# Varying an antibody Fv against sunflower lipid-transfer protein AP10

The target was the non-specific lipid-transfer protein AP10 from Helianthus annuus: ITCNDVTGNLTPCLPYLRSGGKPTPACCAGAKKLLGATRTQADRRTACKCAKTAAPQLKVRPDMASSLPGKCGISTSIPINPNVNCNTIP

The starting binder was an antibody Fv with these heavy and light variable domains: VH: QVQLVQSGAEVKKPGSSVKVSCKASGYTFGIHYIHWVRQAPGQGLEWMGIIYPKYSKTYYNQRFKGRVTITADESTSTAYMELSSLRSEDTAVYYCARDENFLFTILYWGQGTLVTVSS VL: DIVMTQTPLSLSVTPGQPASISCRSSQSLLDDGIINFLHWYLQKPGQSPQLLIYKASNRLSGVPDRFSGSGSGTDFTLKISRVEAEDVGVYYCMQDLFLPVTFGQGTKLEIK

Backbone model:
């Protein structure tokens, strides 16, 4: 998985990630696709690092990022916050 | 209205530090990015860094090599920018500015704070 | 760092005549083919910068319709169809797709 894959799948989420409200079906589809594309520990750690790099550049609101799985009906135990150590993700 | 009101002009000596305040009103302070931008006399705009106040998450322009510190106090809805080891080329107007989430860019600017560094 | 190059650096325009300002970025500002993170600001004499155009072509509410923005990727243009006296100041393009955020050098607009 590449950082372009991560950001490309989540681009439909930018309005939600910047402005709040509800994620669109396209946003949630992208999030689910990214989840399905990160099946190994290495993929999940790479995606985490890509997201942490991109978040400040795109001025993503950390509150909205942490809420996204729940709002899209995605069950995950992985903490989504600006301080996560990507090397600790299972 | 969204308002950003900055502290007053300062005159500083080389080698000292300055801390400029930016008091925000008219919105939920912690969930909007605050930028700091400066402008030397007769020159263009130079971005210094950004903060997300709720988590104190900061990113700095590396040009300042750790001389800049941006902080925020949610209890007073105030952001701060501190620049240390001042030099004469740090003489500038310093702006705080708030990102507008719906526009994906800066919309609201403070009035600017002139910092003069002279011996 | 992304270099933003404006041309010209100054303009002297007869009132009522058009003006055009070019901004070129050292890298594409088009995020995933959807959003151009290029914005135009005007700084009138003695004032803070004010937003005119966001995401290349969107005019901020309250900005006169004589202002328009165009372009994509690396090449962007701000046009003023009929320059008026209140349009004097320095125009900046700005990108905020990559950190650090960078501005063009500015284009000073004056009335002839």
């Amino acid at each position: 998985i590449t950082c372009n894959d991560v950001t490309g799948n989540l681009t439909p989420c930018l309005p939600y990630l910047r402005s709040g409200g509800k994620p669109t079906p396209a946003c949630c589809a992208g999030a689910k696709k990214l989840l399905g594309a990160t099946r190994t520990q290495a993929d999940r750690r790479t995606a985490c690092k890509c997201a942490k790099t991109a978040a400040p550049q795109l001025k993503v609101r950390p509150d909205m990022a942490s809420s996204l799985p729940g709002k899209c009906g995605i069950s995950t135990s992985i903490p989504i916050n600006p301080n996560v150590n990507c090397n600790t993700i299972p | 209205q969204v308002q950003l009101v900055q502290s007053g002009a300062e005159v500083k000596k080389p080698g000292s530090s300055v801390k400029v305040s930016c008091k925000a009103s008219g919105y939920t302070f912690g969930i909007h990015y605050i930028h700091w931008v400066r402008q030397a006399p007769g020159q263009g705009l130079e971005w210094m860094g950004i903060i997300y106040p709720k988590y104190s998450k900061t990113y700095y322009n590396q040009r300042f090599k750790g001389r800049v510190t941006i902080t925020a106090d949610e209890s007073t809805s105030t952001a701060y920018m501190e620049l240390s080891s001042l030099r004469s080329e740090d003489t500038a107007v310093y702006y705080c500015a708030r990102d507008e989430n719906f526009l994906f860019t800066i919309l609201y600017w403070g009035q600017g704070t002139l910092v003069t560094v002279s011996s | 760092d992304i270099v933003m190059t404006q041309t010209p650096l100054s303009l002297s325009v007869t009132p009522g005549q058009p003006a055009s300002i070019s901004c070129r970025s050292s890298q594409s500002l088009l995020d995933d083919g959807i959003i151009n993170f290029l914005h135009w600001y005007l700084q009138k004499p003695g004032q803070s910068p004010q937003l005119l155009i966001y995401k290349a072509s969107n005019r901020l509410s309250g900005v006169p319709d004589r202002f328009s923005g165009s372009g994509s990727g690396t090449d962007f243009t701000l046009k003023i169809s009929r320059v008026e006296a209140e349009d004097v100041g320095v125009y900046y393009c700005m990108q905020d797709l990559f950190l650090p955020v960078t501005f063009g050098q500015g284009t000073k607009l004056e009335i002839k």

The modelled site on AP10 included a helical stretch carrying T11, P12, L14, P15, R18 and S19, a run of helix and loop from P56 to D63, and the loop residue P82. It mixed nonpolar leucines and prolines with the positive charges of R18, K59 and R61 and the negative charge of D63.

All structures and binding effects described here were computed, not measured. Binder residues carry H: for the heavy chain or L: for the light chain, target residues have no prefix, and numbering is sequential along each chain. Each step was compared with the parent sequence, meaning the best design up to that point. The first parent was the starting Fv, which had no reliable placement on AP10.

1. H:Y52W with H:Y59R was expected to hurt binding. Both replacements lay in CDR-H2, where one enlarged an aromatic ring and the other exchanged a ring for a positive charge. Neither parent nor variant could be placed reliably, so contacts offered no explanation, and the parent was kept.

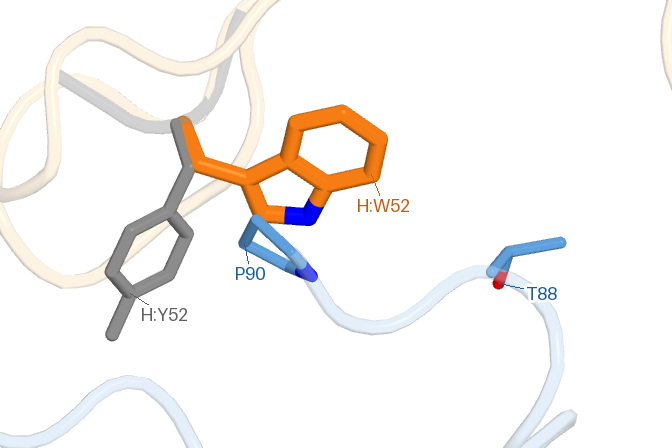
H:Y52W near target T88 and P90, with the old binder laid onto the new pose, the old side chain in gray, the new one in orange and target residues in blue. In every panel, a dashed line is a polar contact in that particular model; the text counts only contacts that most of the models share.

2. H:Y52L and L:D96A came out behind in the prediction. They put an aliphatic side chain in place of a CDR-H2 tyrosine and removed a negative charge from CDR-L3. The binding geometry remained uncertain, and neither replacement was carried forward.

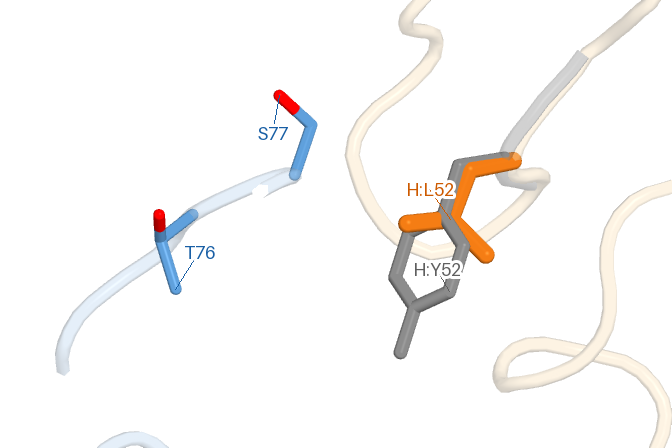
H:Y52L near target T76 and S77, with the old binder laid onto the new pose.

3. Together, H:Y55F, H:N101D and L:D32S were computed to be unfavorable. This step removed a hydroxyl from CDR-H2, added an acid to CDR-H3 and took one from CDR-L1. Without a dependable model of the complex, the loss could not be traced to any of them. The parent stayed.

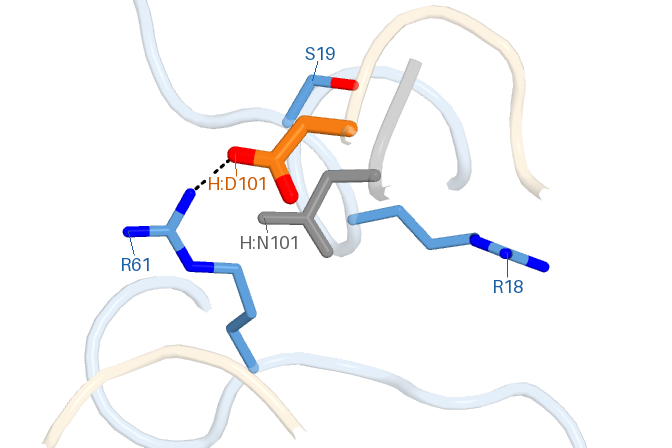
H:N101D with target R18, S19 and R61.

4. The pair H:Y33T and H:E100D was predicted to diminish binding. Both shortened a side chain, removing a ring in CDR-H1 and drawing a CDR-H3 charge closer to the backbone. How this variant would meet AP10 was also unresolved, and it was set aside.

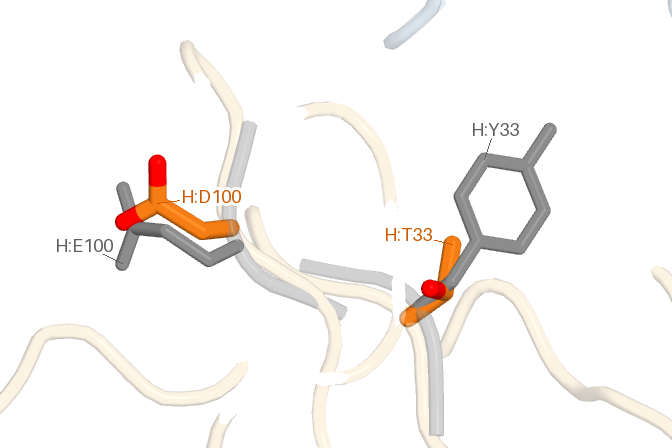
H:Y33T and H:E100D, with the old binder laid onto the new pose and no target residue close enough to draw.

5. H:I31T, H:Y33T and H:F102S were expected to reduce affinity. Each exchanged a larger, more hydrophobic side chain in CDR-H1 or CDR-H3 for a small hydroxyl-bearing one. There was again no trustworthy interface to interpret, and the starting Fv remained the parent sequence.

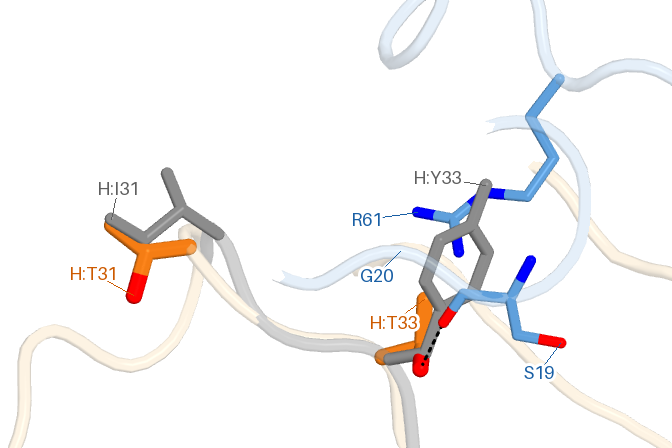
H:Y33T and H:I31T near target S19, G20 and R61, with the old binder laid onto the new pose.

6. H:F102S, H:F104M and L:F98L came out far ahead in the prediction, and the Fv now took up a well-defined position. In CDR-H3, H:M104 lay against P15, R18 and S19 and made a backbone hydrogen bond to K59, while H:S102 only grazed S19. In CDR-L3, L:L98 rested on L58. The rigid phenylalanine rings may have been hard to accommodate where a flexible methionine and smaller residues could fit. No replacement was isolated, however, and H:F102S had also been part of the unfavorable set in step 5. All three were carried forward.

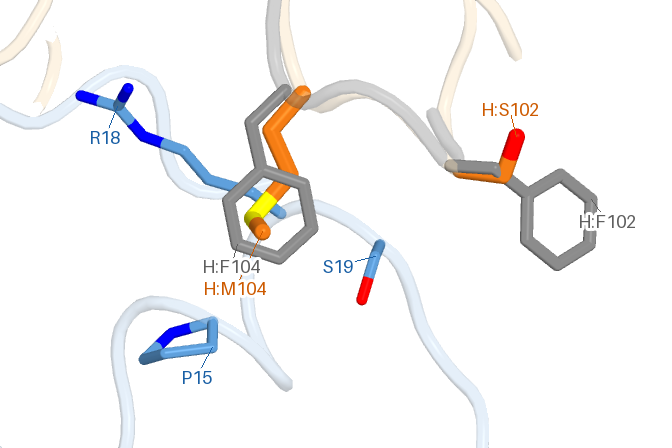
H:F104M and H:F102S near target P15, R18 and S19, with the old binder laid onto the new pose.

7. H:Y59T, L:D96F and L:L98Q were computed to be strongly unfavorable. In the parent, H:Y59 lay against P56 and Q57 and hydrogen-bonded to Q57, and L:L98 contacted L58. L:D96 formed salt bridges with R18 and K59, plus a backbone hydrogen bond to R18. The variant could no longer be placed reliably. Removing an acid from beside these positive residues was a plausible cause, though the other replacements may have contributed. None was kept.

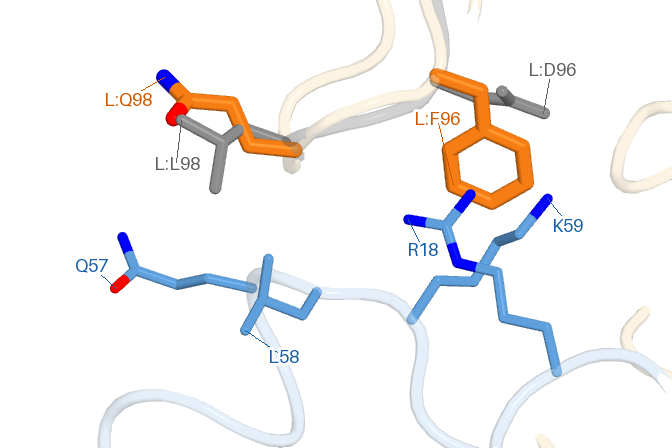
L:D96F and L:L98Q with target R18, Q57, L58 and K59, the variant laid onto the earlier design's pose.

8. Combining H:K54R with L:F37E was predicted to diminish binding sharply. H:K54 had formed a salt bridge with D63, whereas arginine held no stable contact despite its like charge. In CDR-L1, L:F37 had covered L14 and R18, and glutamate gained a salt bridge to R18 but gave up L14. Elsewhere, H:M104 gained packing against K59 and R61, while H:Y33 lost its packing against R61, and H:Y52 against R61 and D63. The new charge pair apparently could not repay these losses, and the parent stood.

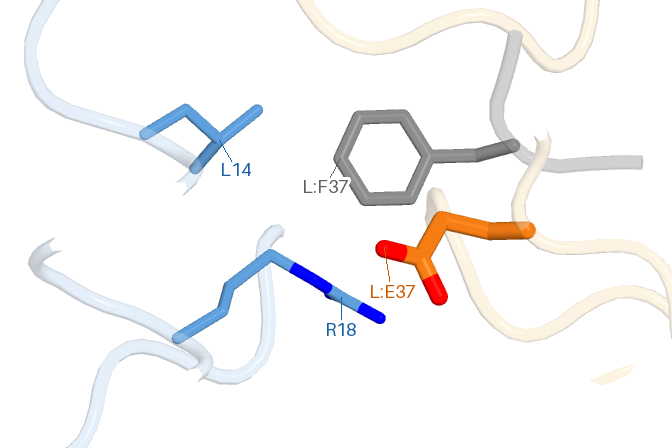
L:F37E with target L14 and R18.

9. H:K57S and L:D31H were expected to enhance affinity. L:D31 had contacted only L14, while histidine lay against both T11 and L14 and hydrogen-bonded to the backbone of T11. In CDR-H2, H:K57 had touched P82 and hydrogen-bonded to N83, whereas serine merely brushed P62 and P82. L:D32 also lost its contact with P12. The histidine's fuller fit against the helix seemed the likelier source of the gain, although it was not tested alone. Both replacements entered the parent sequence.

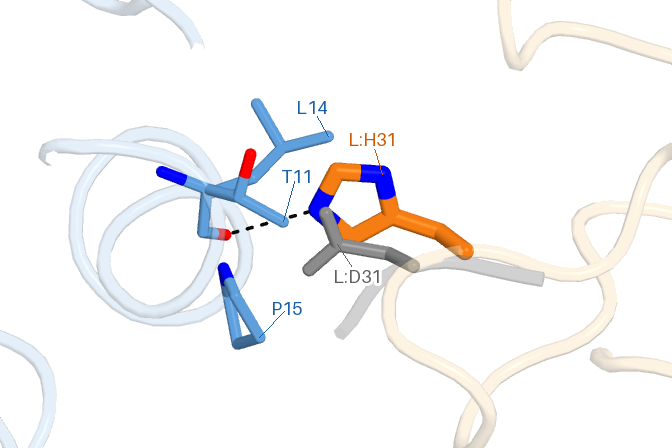
L:D31H with target T11, L14 and P15.

10. The variant with H:I50V, L:H31Q and L:D32Y came out behind in the prediction. Valine, a carbon shorter than H:I50, no longer held its contact with K59. L:Q31 kept L14 but lost the histidine's packing and hydrogen bond at T11, and L:Y32 met P12 where the aspartate had met T11. H:D99 gained packing against K59, and H:M104 a backbone hydrogen bond to R18. The losses around T11 and H:I50 may have outweighed these additions, and the variant was dropped.

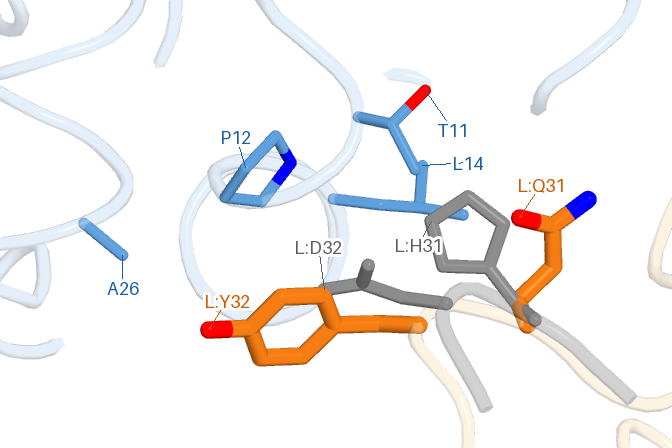
L:D32Y and L:H31Q with target T11, P12, L14 and A26.

11. H:Y55D, H:N101D and H:M104G were expected to hurt binding. H:Y55 had rested on P62 and P82 and hydrogen-bonded to D63, but aspartate only skimmed the prolines. H:N101 had touched R61, and H:D101 formed a salt bridge with it and reached S19. Glycine lost the methionine's P15 contact and the backbone bond to K59, and scarcely met R18 and S19. Losing that packing plausibly cost more than was gained, even with new backbone hydrogen bonds from H:I31 to R61 and L:L99 to Q57. The parent was retained.

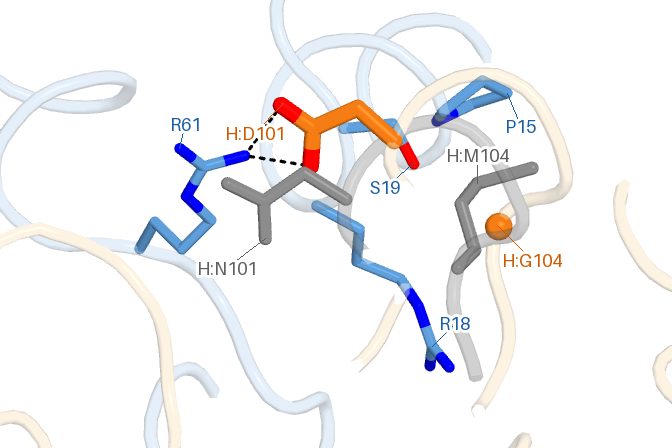
H:M104G and H:N101D with target P15, R18, S19 and R61.

12. H:Y52W, H:Y55H and L:I35E were expected to reduce affinity greatly. In the parent, H:Y52 spanned R61, P62 and D63, both tyrosines hydrogen-bonded to D63, and L:I35 sat against P15. The variant had no dependable placement, so its contacts could not be read. Tryptophan may have crowded its position, and a charged glutamate would probably be a poor partner for a nonpolar proline ring. The set was discarded.

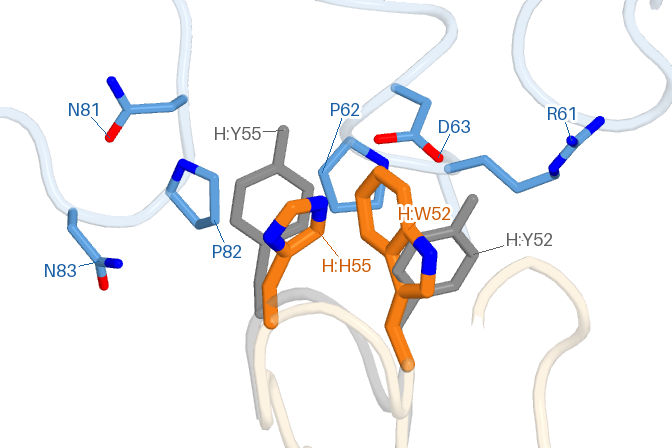
H:Y55H and H:Y52W with target R61, P62, D63, N81, P82 and N83, the variant laid onto the earlier design's pose.

13. H:Y55D with H:S102E came out about level in the prediction. H:D55 kept contact with P62 but lost P82 and the hydrogen bond to D63, while H:E102, like the serine, only grazed S19. H:N101 gained contact with S19, and H:M104 lost its backbone bond to K59. This suggested that H:Y55 was replaceable, and that the loss in step 11 owed more to the CDR-H3 replacements. The parent sequence did not change.

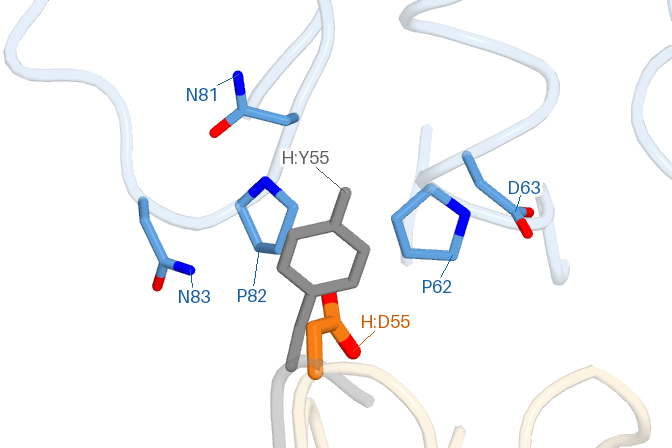
H:Y55D with target P62, D63, N81, P82 and N83.

14. The set H:I31E, L:H31L and L:D96E was computed to be unfavorable. H:I31 had lightly touched R61 and D63, and glutamate brought a negative charge close to D63, probably a repulsive pairing. L:L31 lay against T11, L14 and P15 but lacked the histidine's hydrogen bond. L:E96 packed against K59 and kept that salt bridge and the backbone bond to R18, yet lost the R18 salt bridge. Elsewhere, L:L99 gained a backbone bond to Q57 and contact with K59, but the hydrogen bonds from H:Y59 to Q57 and H:M104 to K59 disappeared, as did the contact of L:F37 with L14. With several possible causes, no one replacement could be blamed, and none was kept.

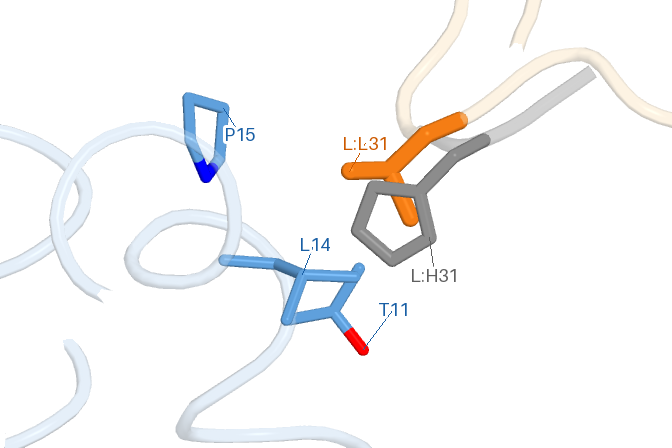
L:H31L with target T11, L14 and P15.

15. H:Y33N and L:D96N came out far behind in the prediction. H:Y33 had stretched along K59, V60 and R61 and hydrogen-bonded to the backbone of V60, a reach that asparagine was unlikely to match. L:D96N preserved size but removed the charge that paired with R18 and K59. As in step 7, a variant lacking this acid lost its defined position on AP10, although other replacements were involved both times. The parent stayed.

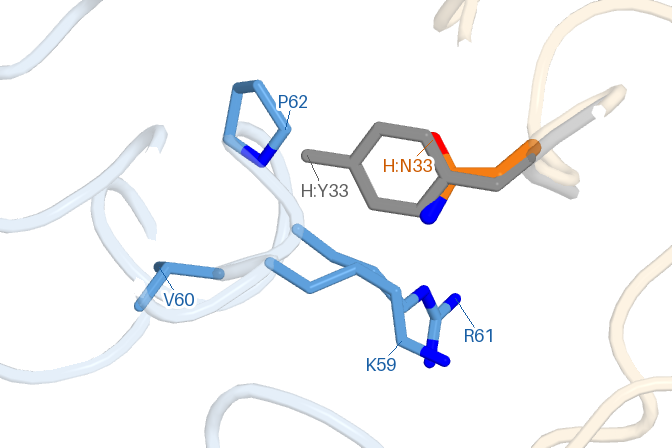
H:Y33N with target K59, V60, R61 and P62, the variant laid onto the earlier design's pose.

16. H:Y52F, H:Y59T and L:D32L were predicted to diminish binding. H:F52 still covered R61, P62 and D63 but had no hydroxyl to bond with D63. H:T59 hardly reached P56 and Q57 and lost the tyrosine's hydrogen bond. L:L32 extended the aspartate's T11 contact to P12 and P15, while the salt bridge from H:K54 to D63 and the backbone bond from H:M104 to K59 were lost. The added nonpolar contact seemingly did not make up for the missing polar ones, and the parent was kept.

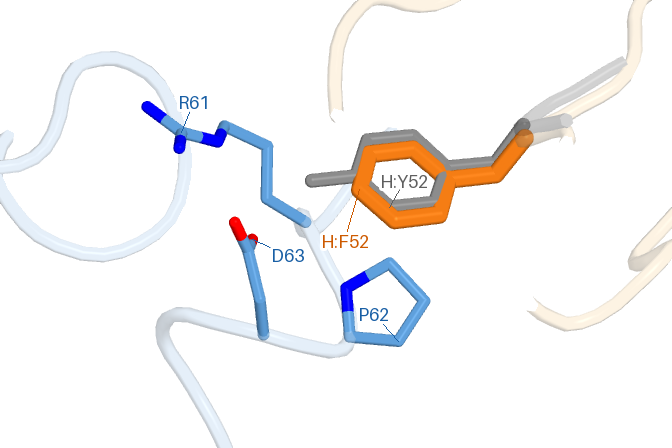
H:Y52F with target R61, P62 and D63.

The best design overall came from step 9 and differed from the start by H:K57S, H:F102S, H:F104M, L:D31H and L:F98L. It came out far ahead of the starting Fv in the prediction, with a well-defined modelled interface.

Its sequence was: VH: QVQLVQSGAEVKKPGSSVKVSCKASGYTFGIHYIHWVRQAPGQGLEWMGIIYPKYSSTYYNQRFKGRVTITADESTSTAYMELSSLRSEDTAVYYCARDENSLMTILYWGQGTLVTVSS VL: DIVMTQTPLSLSVTPGQPASISCRSSQSLLHDGIINFLHWYLQKPGQSPQLLIYKASNRLSGVPDRFSGSGSGTDFTLKISRVEAEDVGVYYCMQDLLLPVTFGQGTKLEIK

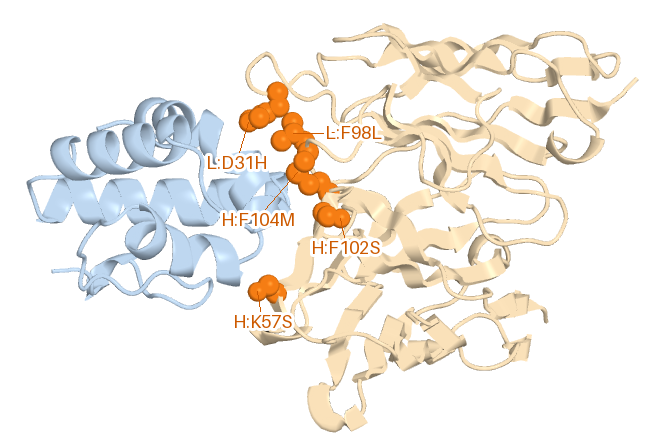
The whole final complex, with AP10 in pale blue, the binder in pale orange and the side chains that differ from the start as orange spheres.

Because every step combined replacements, the preferences at single positions are inferences. Around the target's charges, the predictions favor aspartate at L:96 for R18 and K59, joined by H:D99 at K59, and lysine at H:54 for D63. They favor tyrosines that both pack and hydrogen-bond: H:Y33 along K59 to R61, H:Y52 along R61 to D63, and H:Y59 at P56 and Q57.

Along the helix from T11 to S19, the predictions favor a histidine at L:31 that bonds to the T11 backbone, a flexible methionine at H:104, and the nonpolar side chains of L:I35 and L:F37. H:I50 and L:L98 add aliphatic packing at K59 and L58, respectively, while L:L97 and L:L99 supply backbone hydrogen bonds to R18 and Q57. H:55 and H:102 appear more tolerant of change.

The predictions argue against keeping phenylalanine at H:102, H:104 and L:98 together, neutralizing or lengthening L:D96, shrinking H:Y33 or H:M104, and placing an acid at H:31 beside D63. They also discourage trading existing packing for a new salt bridge, since the variants that gained one to R18 or R61 while losing packing were both expected to bind less well.